Designing an antibody Fv against a bacterial four-helix bundle protein

The starting design is an antibody Fv that lies across the helices of a bacterial four-helix bundle protein. All structures and outcomes here come from prediction, and none has been measured.

Target: MEENFQFDFEKLKVYQFALDLIDEIFEIYKKLPREYKYSLGDNLLRASLSIANNLAEGSGKRSRIERGRYYRTSSDSTRECISIFNVLKRQKLLEEEKYTELRRDGREITSMIRGLIDSL

Starting design: VH: QVQLQESGPGLVKPSQTLSLTCSFSGFSLSTTASTVGWIRQPSGKGLEWLAHININDDPYYNPSLKSRLTISKDTSKNQVSLKITSVTAADTAVYFCAHDSSVKLNEWYWGQGTLVTVSS VL: DIQMTQSTSSLSASVGDRVTITCRASQSVNYRVNWYQQKPGKAVKLLIYYYSNLQSGVPSRFSGSGSGTDYTLTISSLQQEDFATYFCQQYLSRRWTFGQGTKLEIK

The predicted pose of the binder on its target:
Amino acid sequence: MEENFQFDFEKLKVYQFALDLIDEIFEIYKKLPREYKYSLGDNLLRASLSIANNLAEGSGKRSRIERGRYYRTSSDSTRECISIFNVLKRQKLLEEEKYTELRRDGREITSMIRGLIDSL
Amino acid sequence: QVQLQESGPGLVKPSQTLSLTCSFSGFSLSTTASTVGWIRQPSGKGLEWLAHININDDPYYNPSLKSRLTISKDTSKNQVSLKITSVTAADTAVYFCAHDSSVKLNEWYWGQGTLVTVSS
Amino acid sequence: DIQMTQSTSSLSASVGDRVTITCRASQSVNYRVNWYQQKPGKAVKLLIYYYSNLQSGVPSRFSGSGSGTDYTLTISSLQQEDFATYFCQQYLSRRWTFGQGTKLEIK
């Protein structure tokens, strides 16, 4: 049996997309000036990890109501990342092209989560 | 059953605009989060991605063709369209549409393709 | 822009052979690689999704592997019906690109 995925959430498109966003957020984190890294940067990392972790945890719930609750928390964490991107852009710590790209990615994640919830 | 059907003009004269339409059955573009793309294959050659439109209607284009391409989605008709301006003989190909589901990694659906010939 | 390169455009092989087809990406694609089979006059068929997962209904002699920029499709014991053209595809979130294809021909 050739199975790459050990856990069902790893087969979710939105979970894999969230991991890609986290990779990009690590690149942003590395470039932040020290005075922002351990405040805004740490908050951004925490929120981004929450996207993936709530998808994973929700997939383990038996009830559709509980699964939906965790998936909605993942969507909320995605919105938190977008809010932090807005702050970074206003402080000129995020270039316009990258900011536009990240907003598109965040919107796509929230839309995928909506589709996941609707399929329950 | 998800099905995609391409339609196009068959024959187009050089310098004109090629218009293609992908029609969907077995799901609704208005309620199903998905990405839809266009790929072409010249006779005896490989597959060339042209464009896709994501679940939020953000278009993405092959950079080498970007100035000539327009992709659009019409959810009321359950259709995705592609226009290619200023066609030449190099645009002669079979044109495919494809659908990438927003939920599972293995839900890729392709149409059968439609031949377009650019000839004087 | 992410380029996918299949360095071999044509392979000759016999029934029963083990065949490996390689695809290289110009940058890491985070396992977002599909493999397709196409026979003349037929629709494109998904074989392998997310670099190594076998699509339902595809024979177990097909397998995928790889990481980073290098991905492979393997047919462990070639059958008569496997003579076709094989494509890799990357689909990292902003664009799709395809390898140019590898035509597998009977020896």

Numbering is sequential along each chain. Binder residues are marked VH or VL, and unmarked residues belong to the target.

The VH CDR2 loop meets the helix bearing Arg104, Arg107, Glu108 and Ser111. In VH CDR3, VH Asp100 forms a salt bridge with Lys13, while VH Leu105 lies among Phe5, Lys11, Lys13 and Gln16. VL CDR1 reaches Gln16 and Asp20, VL CDR2 covers the target's N-terminal loop, and VL CDR3 faces an acidic patch of Glu24, Glu101 and Asp105. Each trial is compared with the parent sequence, the best design up to that point.

1. What follows from changing VH aspartate 58 to serine, VL serine 93 to aspartate and VL arginine 94 to tyrosine? Predicted binding is greatly reduced. VH Asp58 pairs with Arg104 and Arg107 in the parent sequence, and VL Arg94 with the acidic patch. The variant cannot be placed reliably, but removing those charges and adding an acid near the patch probably spoils the electrostatic match.

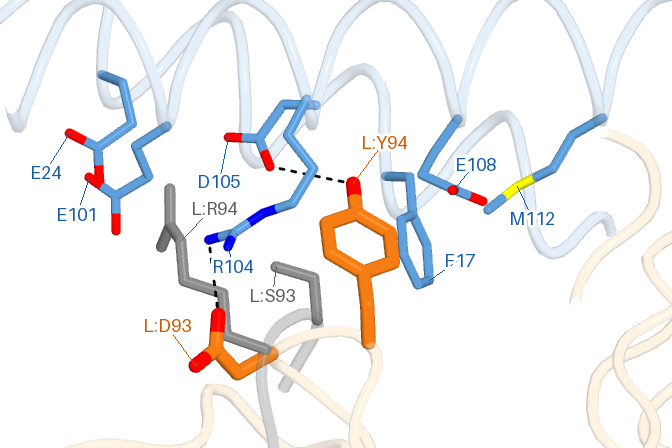
VL arginine 94 to tyrosine and serine 93 to aspartate near Glu24, Glu101 and Asp105, with old side chains gray, new ones orange and target residues blue. In every panel, a dashed line is a polar contact in that particular model; a bond that most other predictions lack is treated as absent in the text.

2. How does the design fare with VH leucine 105 to tryptophan, VL tyrosine 51 to glutamate and VL asparagine 53 to phenylalanine? It ranks far lower. VH Trp105 and VL Phe53 both touch Lys11 but leave Phe5, and VL Glu51 drops the hydrogen bond to Asn4. The added bulk or the lost bond could be responsible.

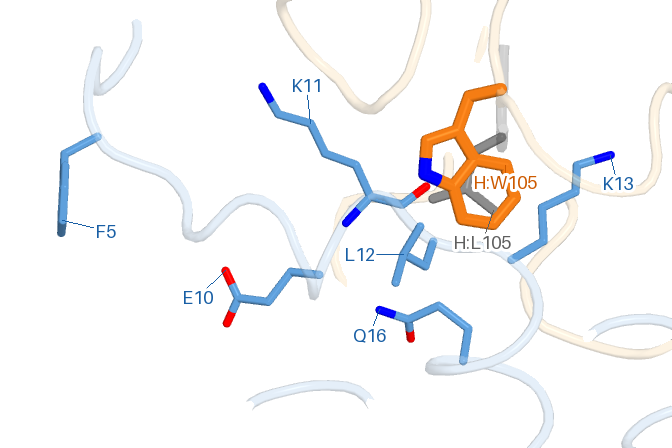
VH leucine 105 to tryptophan beside Phe5, Lys11, Lys13 and Gln16.

3. What about VH leucine 105 to alanine with VL serine 93 to asparagine? The pair is expected to enhance affinity and enters the parent sequence. VH Ala105 gives up much of leucine's packing but forms a backbone hydrogen bond with Lys11, perhaps because a small side chain lets the loop settle closer. VL Asn93 only grazes Asp20 and Glu24, though its share cannot be separated.

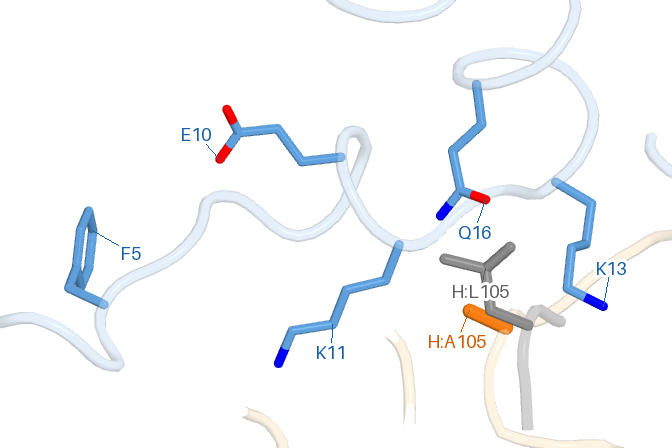
VH leucine 105 to alanine beside Phe5, Lys11 and Lys13.

4. Does VH lysine 104 to arginine matter? It is predicted to be neutral and is not kept. Both side chains are positive, and both merely brush Lys11 and Lys13.

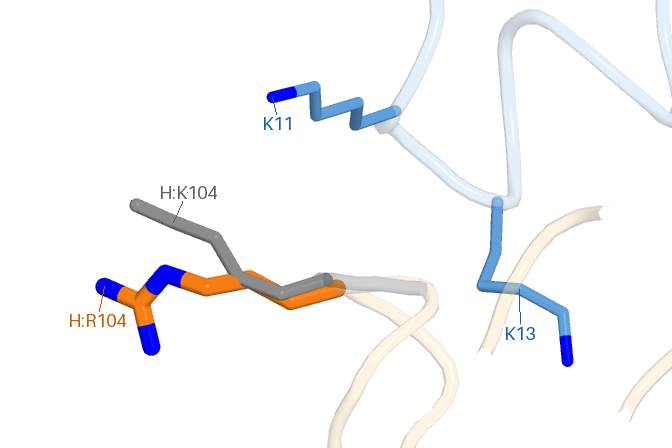
VH lysine 104 to arginine near Lys11 and Lys13.

5. What do VH aspartate 100 to phenylalanine and VL serine 52 to glutamate do? They are predicted to be strongly deleterious. VL Glu52 keeps serine's hydrogen bond to Gln6, whereas VH Phe100 rests against Lys13 without balancing its charge. The missing salt bridge is the likelier cause.

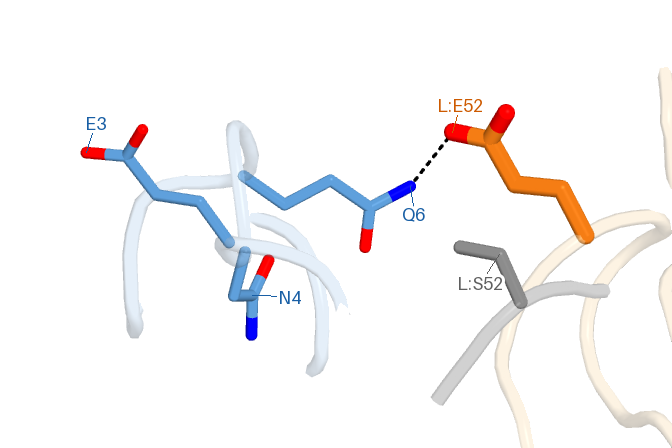
VL serine 52 to glutamate near Glu3, Asn4 and Gln6.

6. And VH isoleucine 55 to leucine with VH aspartate 100 to proline? Predicted binding is reduced. VH Leu55 adds Glu108 and Met112 to the existing Ser111 contact, but VH Pro100 hardly reaches Lys13. Extra packing apparently fails to repay the lost charge pair.

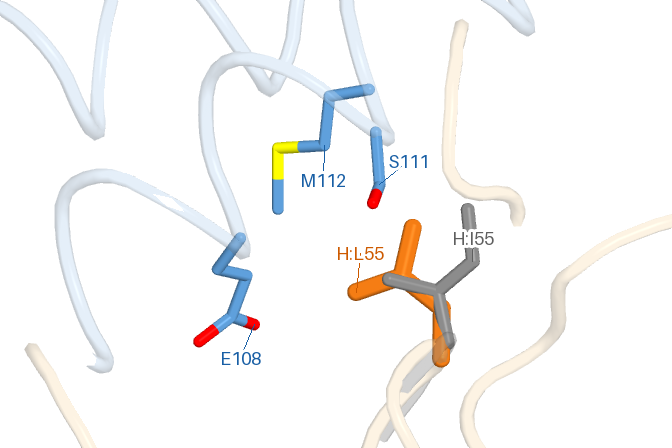
VH isoleucine 55 to leucine beside Glu108, Ser111 and Met112.

7. What comes of VH asparagine 54 to histidine, VH asparagine 56 to arginine and VL arginine 32 to asparagine? These replacements are expected to reduce affinity sharply. The VH asparagines' hydrogen bonds to Glu108, Ser111 and the Arg107 backbone disappear, and VH Arg56 sits near Arg114, where repulsion is plausible. VL Asn32 holds Asp20 by a hydrogen bond in place of a salt bridge.

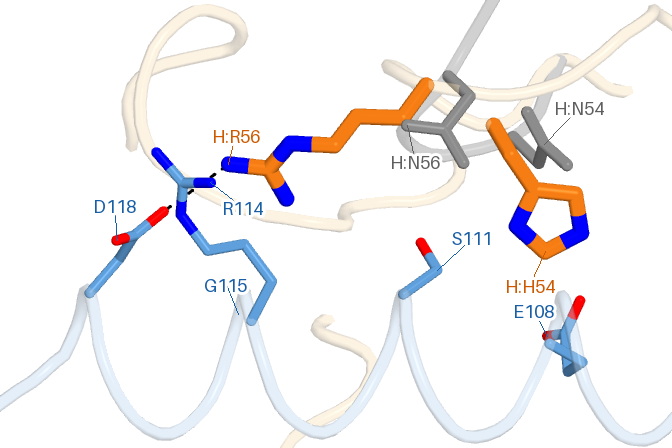
VH asparagine 56 to arginine and asparagine 54 to histidine near Glu108, Ser111 and Arg114, with the old binder overlaid on the new pose.

8. How do VH asparagine 54 to serine and VH aspartate 58 to glutamate compare with the parent sequence? The variant ranks lower. The shorter VH Ser54 loses Glu108, and the longer VH Glu58 only skims Arg104, against which aspartate packs. Side-chain length seems to matter here even when polarity is preserved.

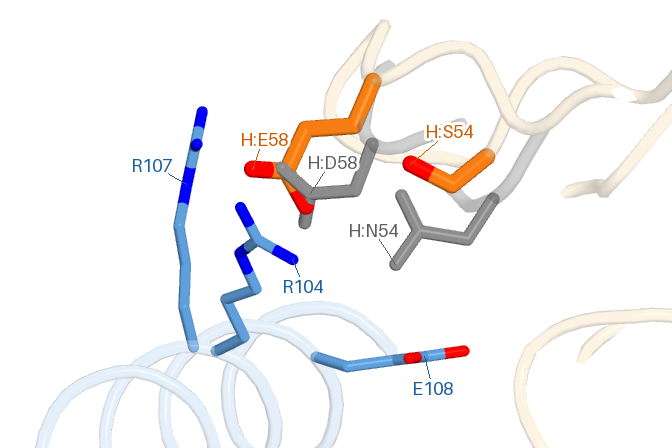
VH aspartate 58 to glutamate and asparagine 54 to serine near Arg104, Arg107 and Glu108.

9. What is the effect of VH asparagine 56 to serine, VH serine 101 to lysine and VL tyrosine 50 to phenylalanine? Predicted binding is unchanged, so the parent sequence stays. VL Phe50 still covers Gln6 and Gln16, and VH Lys101 finds no steady partner. VH Ser56 loses asparagine's hydrogen bonds, possibly offset by gains such as a salt bridge from VH Asp58 to Arg107.

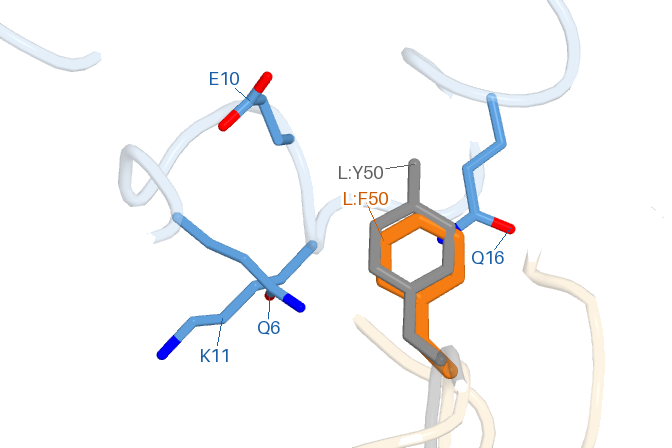
VL tyrosine 50 to phenylalanine beside Gln6 and Gln16.

10. What happens with VH aspartate 58 to proline and VH alanine 105 to leucine? The design ranks far lower. VH Leu105 regains Phe5 and keeps the backbone bond to Lys11, but VH Pro58 leaves Arg104. The pose shifts, breaking VH CDR2 hydrogen bonds to Arg107 and Glu108. Either replacement could drive that movement.

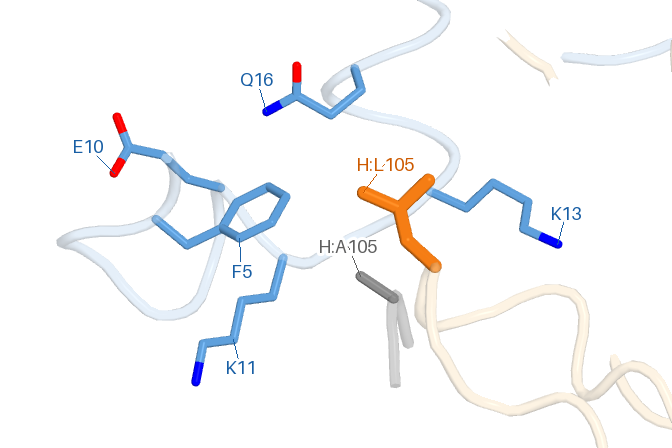
VH alanine 105 to leucine beside Phe5, Lys11 and Lys13.

11. What does VL arginine 32 to glutamine do alone? It is predicted to be beneficial and is carried forward. A hydrogen bond to Asp20 replaces the salt bridge, while the bond to the Gln16 backbone is lost, as is that from VH Asn54 to Glu108. These contacts do not explain the gain.

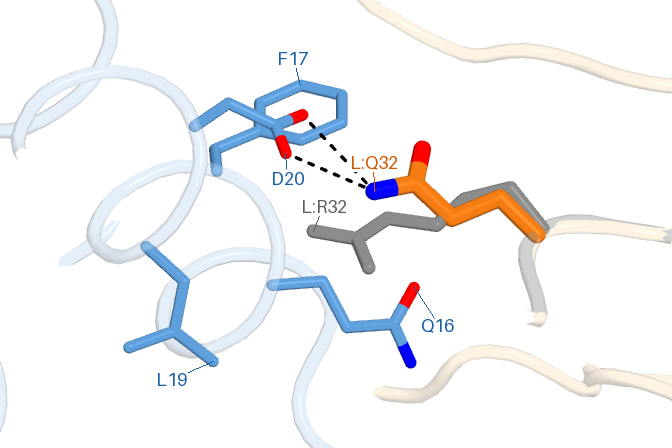
VL arginine 32 to glutamine near Gln16 and Asp20.

12. How about VH alanine 105 to proline, VL leucine 92 to lysine and VL asparagine 93 to serine? Predicted binding is improved, and all three join the parent sequence. VH Pro105 trades the backbone bond with Lys11 for packing and may stiffen the loop. Glancing contacts with Asp20 become firmer, as VL Lys92 leans against it and VL Ser93 bonds to it through the backbone. VH Val103 also gains Gly115 and Leu116. No single replacement can be credited.

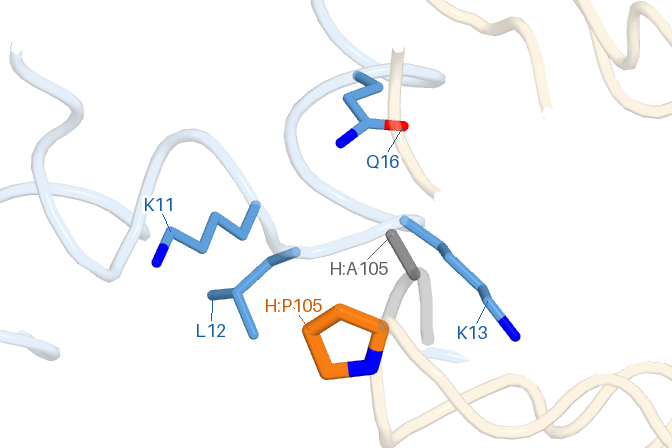
VH alanine 105 to proline beside Lys11, Leu12 and Lys13.

13. What results from VH aspartate 100 to arginine with VL tyrosine 50 to glutamate? The pair is expected to reduce affinity greatly. VH Arg100 confronts Lys13 with a like charge where aspartate makes a salt bridge. VL Glu50 hydrogen-bonds to Gln6 and Gln16 but lacks the ring's broad packing, which extends to Glu10 and Lys11. Both changes may contribute.

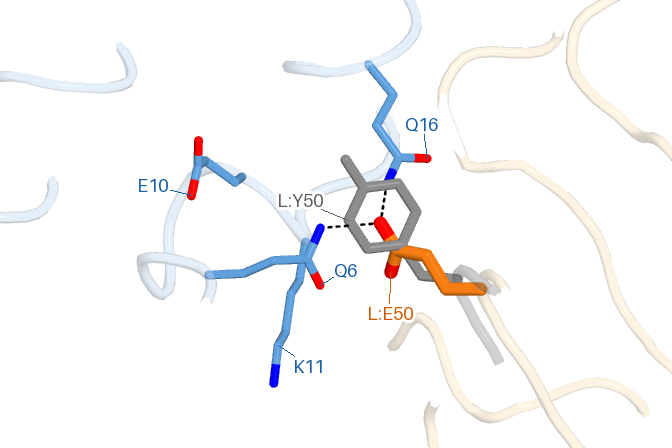
VL tyrosine 50 to glutamate among Gln6, Glu10, Lys11 and Gln16.

14. Where do VH proline 59 to tyrosine and VL serine 93 to lysine lead? They are predicted to be neutral and are not adopted. VL Lys93 forms salt bridges with the acidic patch, but VH Tyr59 loses proline's backbone bond to Arg104, and neighboring VH CDR2 contacts fall away. The gains and losses may cancel.

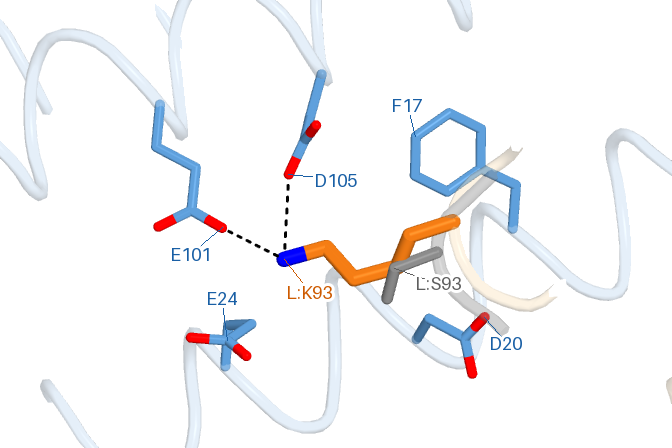
VL serine 93 to lysine near Asp20, Glu24, Glu101 and Asp105.

The best design comes from trial 12. It ranks far higher than the start and has a confidently predicted interface. Its net replacements are VH leucine 105 to proline, VL arginine 32 to glutamine and VL leucine 92 to lysine.

Final design: VH: QVQLQESGPGLVKPSQTLSLTCSFSGFSLSTTASTVGWIRQPSGKGLEWLAHININDDPYYNPSLKSRLTISKDTSKNQVSLKITSVTAADTAVYFCAHDSSVKPNEWYWGQGTLVTVSS VL: DIQMTQSTSSLSASVGDRVTITCRASQSVNYQVNWYQQKPGKAVKLLIYYYSNLQSGVPSRFSGSGSGTDYTLTISSLQQEDFATYFCQQYKSRRWTFGQGTKLEIK

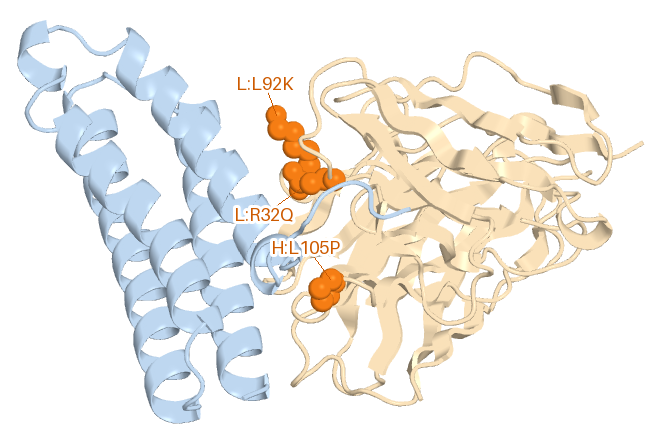
The final complex, with the target pale blue, the binder pale orange and side chains that differ from the start as orange spheres.

The predictions favor a binder that surrounds Lys13 with backbone hydrogen bonds and an aspartate at VH 100, and meets Lys11 with a compact residue, alanine or proline, at VH 105. Along the helix from Arg104 to Ser111, they favor asparagine at VH 54, a small polar residue at VH 56 and aspartate at VH 58.

On the VL side, they favor glutamine at 32 and lysine at 92 beside Asp20, and an aromatic ring at 50 over Gln6 and Gln16. Positive charge suits VL CDR3, where VL Arg94 and VL Arg95 pair with Glu108 and Asp105 in the final model.

The predictions argue against removing the acid at VH 100, placing arginine at VH 56 or adding bulk at VH 105. Of all these preferences, only glutamine at VL 32 is isolated by a single replacement, and the rest are inferred from combined changes and modelled contacts.